Scientist: The target is a tail fiber protein, with this sequence: MNLTTIGANQTMITLADGSQVFFSYNTPVAAYLPGVGYVVTATKHSATTSKHVNAWAGKGCDTRPQEFFDNLIKSA

The starting design is an 85-residue minibinder: SLNSAKARAEDAAMMRRNVSIVKIFAREEGVSVAELVRDFRRFFRRLLRLWRRKRMSRDKRSDVANRGLERFLKRKRREKARAQQ

Where do they meet?

Colleague: Binder helix 1 lies against a hydrophobic patch formed by target M1, I13, L15, F23 and I73. Helix 3 runs along target L3, T5, N9, T11 and Y25, a more polar surface. All structures and outcomes here are predictions rather than measurements, so real binding may differ.

Scientist: The first step is D59S. What does it do?

Colleague: Binder D59, in helix 3, only grazes target N9 and Y25. With serine, computed binding is essentially unchanged, so the starting design remains the baseline, the best design so far. S59 forms a hydrogen bond to target N9, but that brings no evident advantage.

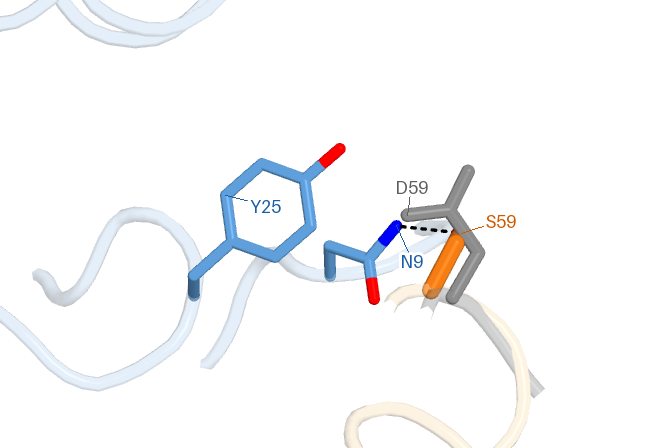
D59S beside target N9 and Y25, with the old side chain gray, the new one orange and target residues blue. Dashes in these pictures mark polar contacts in a single prediction; the description keeps to bonds found in a majority of the models.

Scientist: What about I24Y, in helix 1?

Colleague: Binder I24 nestles among target M1, L15, I73 and A76. The modelled interaction gets much weaker, and isoleucine stays. Tyrosine keeps those neighbors except A76, while binder R17 loses its hydrogen bond to target T11 and binder I21 leaves target F23. The large ring probably fits poorly and shifts the helix.

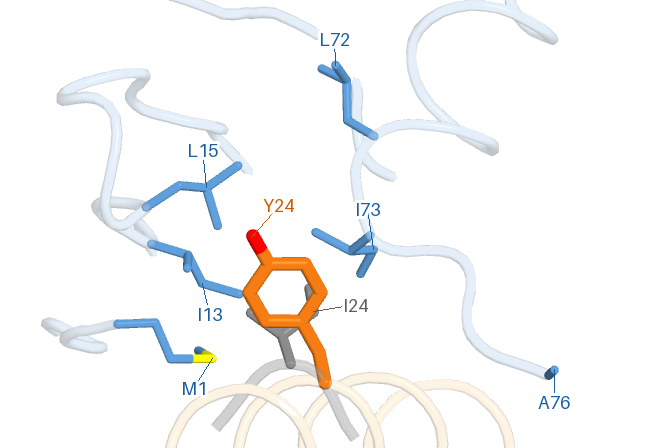
I24Y among target M1, I13, L15, L72, I73 and A76.

Scientist: And I21V, one turn away?

Colleague: Binder I21 rests against target M1, I13 and F23. The design ranks about level, so the baseline stands. The shorter valine reaches only M1, and the contacts don't explain why that loss is tolerated.

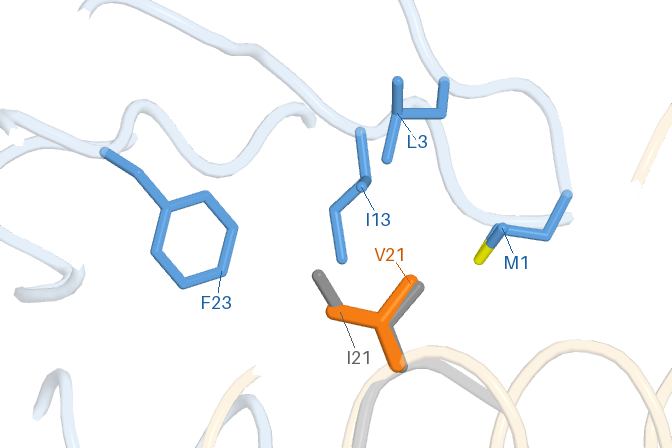
I21V with target M1, L3, I13 and F23.

Scientist: How does S20A fare?

Colleague: Binder S20, in helix 1, sits against target I73. Computed binding goes up, and S20A enters the baseline. Alanine touches the same isoleucine, and binder D63 gains a hydrogen bond to the backbone of target N9. A methyl group likely suits this hydrophobic neighbor better than a hydroxyl, and alanine also favors helices.

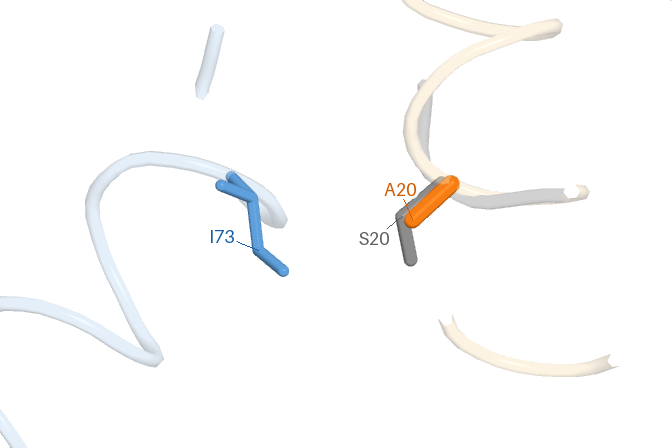
S20A next to target I73.

Scientist: What happens with R67Y?

Colleague: Binder R67, in helix 3, has no consistent partner on the target at this stage. The modelled interaction holds steady, and the replacement is left out. Tyrosine finds no lasting contact either, which may be why the exchange matters little.

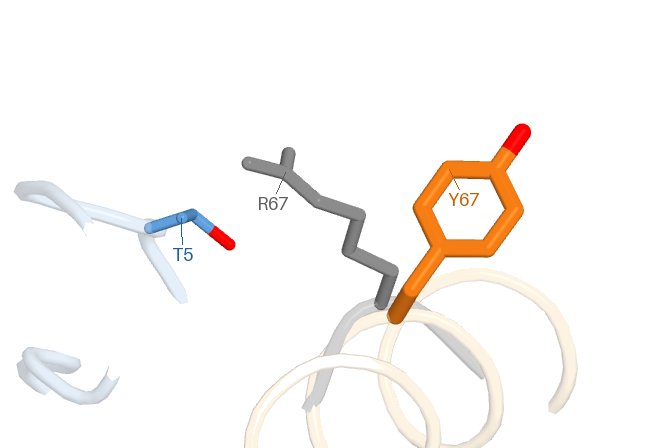
R67Y near target T5.

Scientist: And D63N, on the same helix?

Colleague: Binder D63 hydrogen-bonds to the backbone of target N9. The ranking hardly moves, so aspartate remains. Asparagine preserves that bond and adds contact with target A8, suggesting that the negative charge is dispensable here.

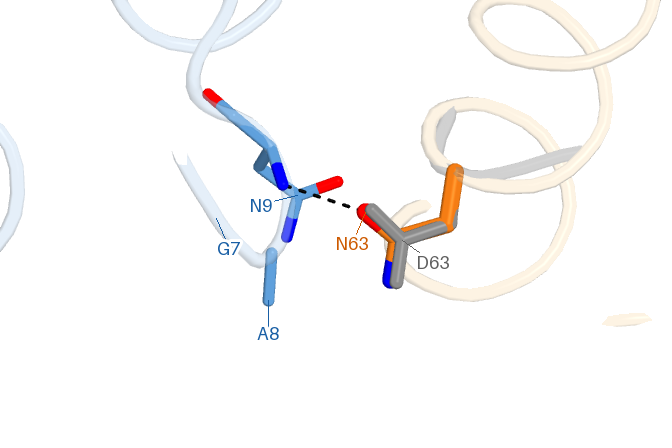
D63N alongside target G7, A8 and N9.

Scientist: What does N18Q change?

Colleague: Binder N18, in helix 1, makes no persistent contact with the target. The modelled interface improves, and N18Q joins S20A in the baseline.

Glutamine only brushes target N26, but its surroundings rearrange. Binder R17 trades hydrogen bonds with target T11 and the Y25 backbone for a bond to the N26 backbone and a salt bridge with target D70. The backbone of binder D59 bonds to target N9, while binder I21 loses target I13. The benefit is plausibly indirect, perhaps through the new charge pair.

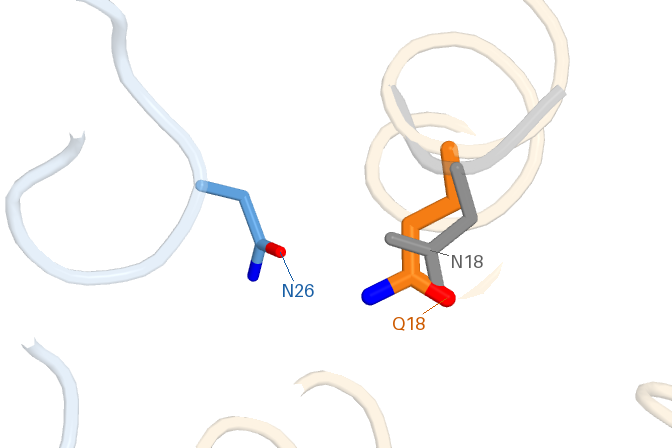
N18Q beside target N26.

Scientist: How about N66V?

Colleague: In this baseline, binder N66, in helix 3, hydrogen-bonds to the backbone of target Y25. Computed binding goes down sharply, and asparagine is retained. Valine leans on target T11, while binder R17 moves to target T27, giving up N26 and the D70 salt bridge. Valine's side chain cannot hydrogen-bond, so it may leave a target backbone group unsatisfied.

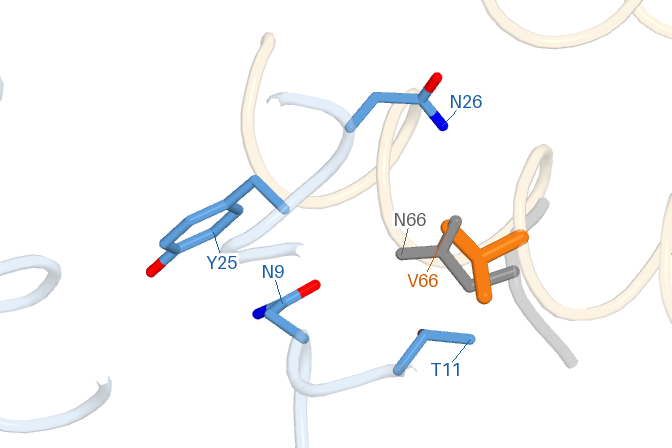
N66V with target N9, T11, Y25 and N26.

Scientist: What comes of the pair N66L/E70T?

Colleague: Binder N66 has that backbone bond, and binder E70, a turn along, contacts target L3 and hydrogen-bonds to T5. The pair ranks far lower, and neither is kept. Leucine lies against target Y25 without the bond, and threonine scarcely reaches L3 and T5. Lost hydrogen bonding is a likely cause, consistent with N66V, though this step cannot apportion the cost.

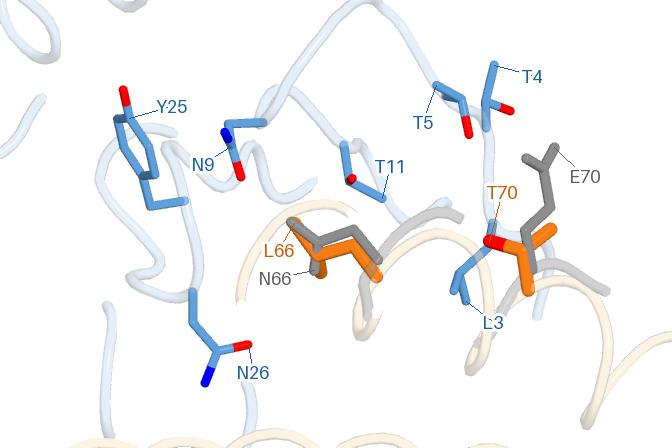
N66L/E70T facing target L3, T4, T5, N9, T11, Y25 and N26.

Scientist: And W51F/R58W?

Colleague: Neither binder W51, in helix 2, nor R58, in helix 3, has a stable target contact in the baseline. The modelled interaction gets stronger, and both replacements are carried forward.

F51 still has no target partner, but W58 settles against target Y25, and binder D59 gains a hydrogen bond to that tyrosine. Binder I24 loses target L15, and binder S62 loses a bond to target N26. Covering Y25 with a broad aromatic ring is a plausible explanation, although W51F could contribute through the binder's fold, and neither is tested alone.

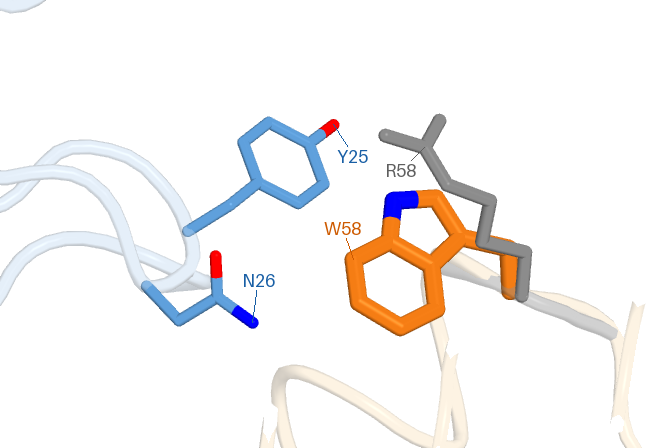
R58W next to target Y25 and N26.

Scientist: Back in helix 1, what does R27Q do?

Colleague: Binder R27 hydrogen-bonds to target S75. Computed binding stays about where it is, as does the baseline. Glutamine merely skims target S75 and A76, so the bond near the target's chain end probably contributes little.

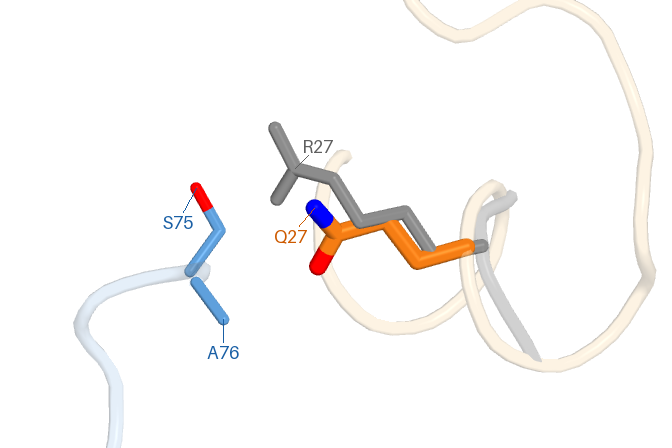
R27Q near target S75 and A76.

Scientist: And the combination R17T/R27K?

Colleague: Binder R17 touches target N26 and P28 and forms the salt bridge with D70, while binder R27 bonds to target S75. The design ranks much the same, and both arginines stay. Threonine contacts target F23 and N26, and lysine grazes A76. The new packing may offset the lost polar contacts, or the salt bridge may matter less than N18Q suggests.

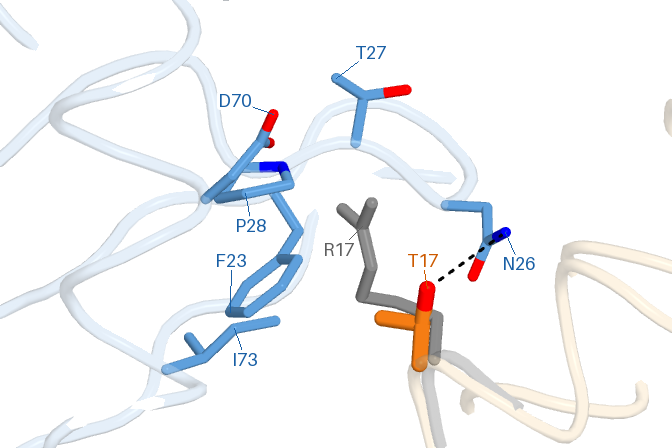
R17T among target F23, N26, T27, P28, D70 and I73.

Scientist: What about R67I?

Colleague: Binder R67 now rests on target T5. The modelled interface is neither better nor worse, leaving the baseline in place. Isoleucine makes only glancing contact with T5, and binder D63 loses target A8. Together with R67Y, this suggests a tolerant position.

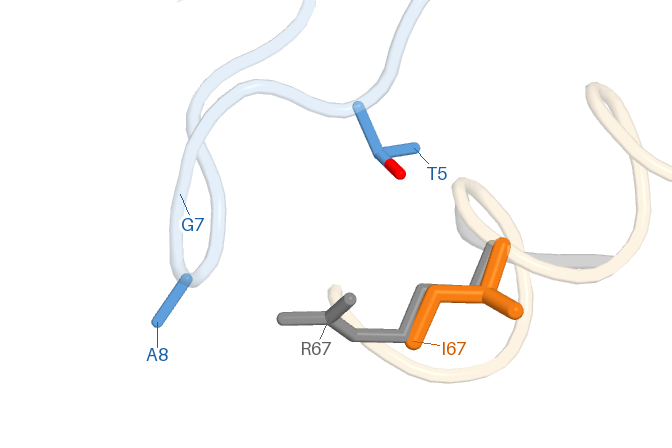
R67I with target T5, G7 and A8.

Scientist: How does M14L compare?

Colleague: Binder M14, in helix 1, lies against target N26. There is no clear change in computed binding, so methionine stays. Leucine holds the same contact, and binder R17 picks up target F23. Either hydrophobic side chain seems able to cover this spot.

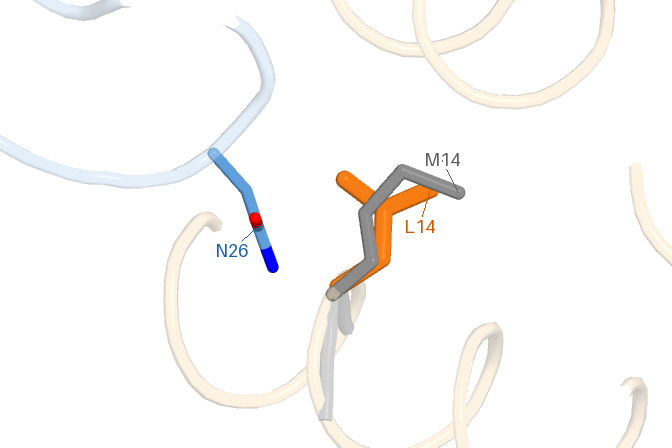
M14L beside target N26.

Scientist: What happens with D63H/R77L, both in helix 3?

Colleague: Binder D63 touches target A8 and bonds to N9 through both side chain and backbone. Binder R77 hydrogen-bonds to target N2 and the M1 backbone. The modelled interface deteriorates, and the pair is dropped.

Histidine retains only the bond from its own backbone to N9, and leucine has no regular target contact, although binder I24 regains target L15. The missing side-chain hydrogen bonds probably account for the decline, but either replacement could be responsible.

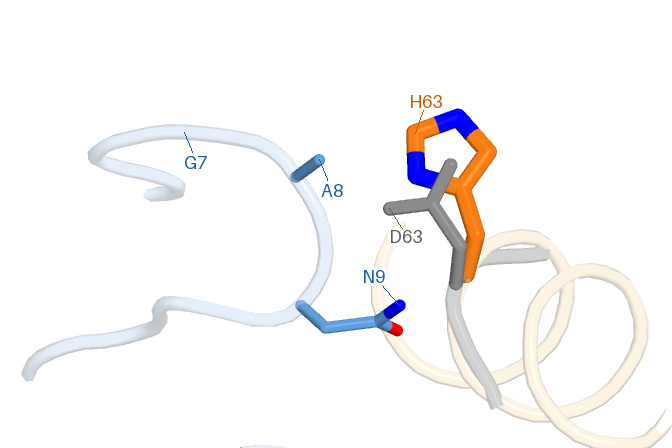
D63H alongside target G7, A8 and N9.

Scientist: And S62G?

Colleague: Binder S62, in helix 3, hydrogen-bonds to target N9. Computed binding goes down steeply, so serine remains. Glycine hardly meets N9, and binder R67 loses target T5. New contacts from binder I24 to target L15 and binder N66 to target T11 do not compensate. Removing the hydroxyl likely costs an anchor, and glycine may also loosen the helix.

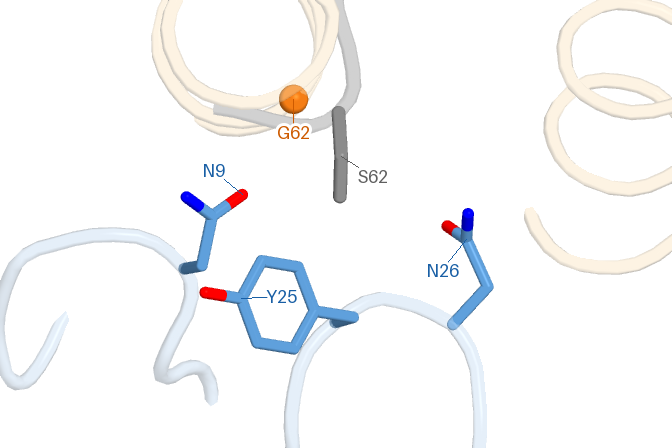
S62G with target N9, Y25 and N26.

Scientist: What does L73W do?

Colleague: Binder L73, in helix 3, sits against target L3. The design ranks far lower, and leucine is kept. The prediction cannot place this binder reliably on the target, so there are no new contacts to interpret. Tryptophan may simply be too bulky here.

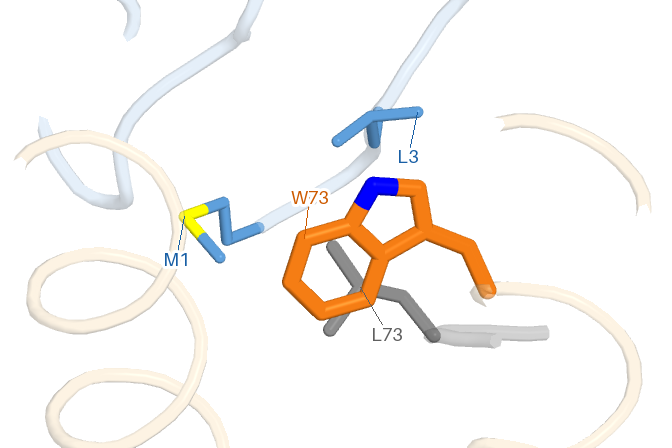
L73W near target M1 and L3.

Scientist: Which design is best overall?

Colleague: The one carrying N18Q/S20A/W51F/R58W, which ranks far higher than the start and has a confidently predicted interface. Its sequence is: SLNSAKARAEDAAMMRRQVAIVKIFAREEGVSVAELVRDFRRFFRRLLRLFRRKRMSWDKRSDVANRGLERFLKRKRREKARAQQ

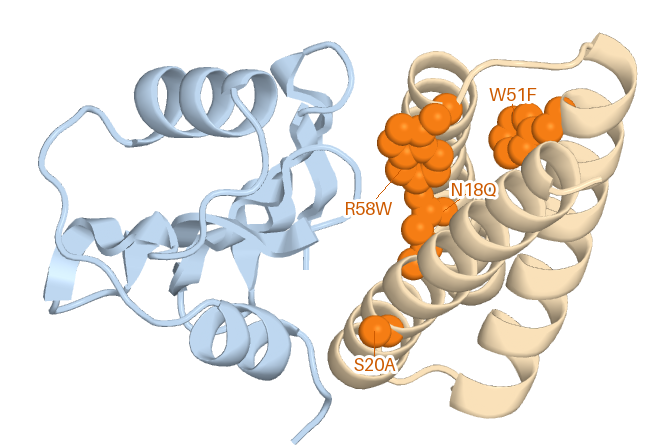
The final complex, with the target pale blue, the binder pale orange and side chains that differ from the start as orange spheres.

Scientist: So what does this target want from a binder?

Colleague: On binder helix 1, the predictions favor hydrophobic side chains that fit closely: alanine at 20 against target I73, isoleucine at 24 against M1 and I73, and isoleucine or valine at 21. Glutamine is favored at 18, apparently indirectly. Binder F25 and E28 also contact target M1, but neither is varied.

On helix 3, they favor compact hydrogen-bonding side chains, with S62 for target N9 and N66 for the target Y25 backbone. Binder L69 and L73 cover target L3, and W58, introduced with F51, covers target Y25. The polar contacts of binder D63, E70 and R77 look worth preserving, though that evidence comes from paired replacements, and asparagine also serves at 63.

Binder positions 14, 17, 27, 59 and 67 tolerate the replacements tried. The predictions argue against large aromatic rings at 24 and 73, glycine at 62, and aliphatic side chains that give up the hydrogen bond at 66.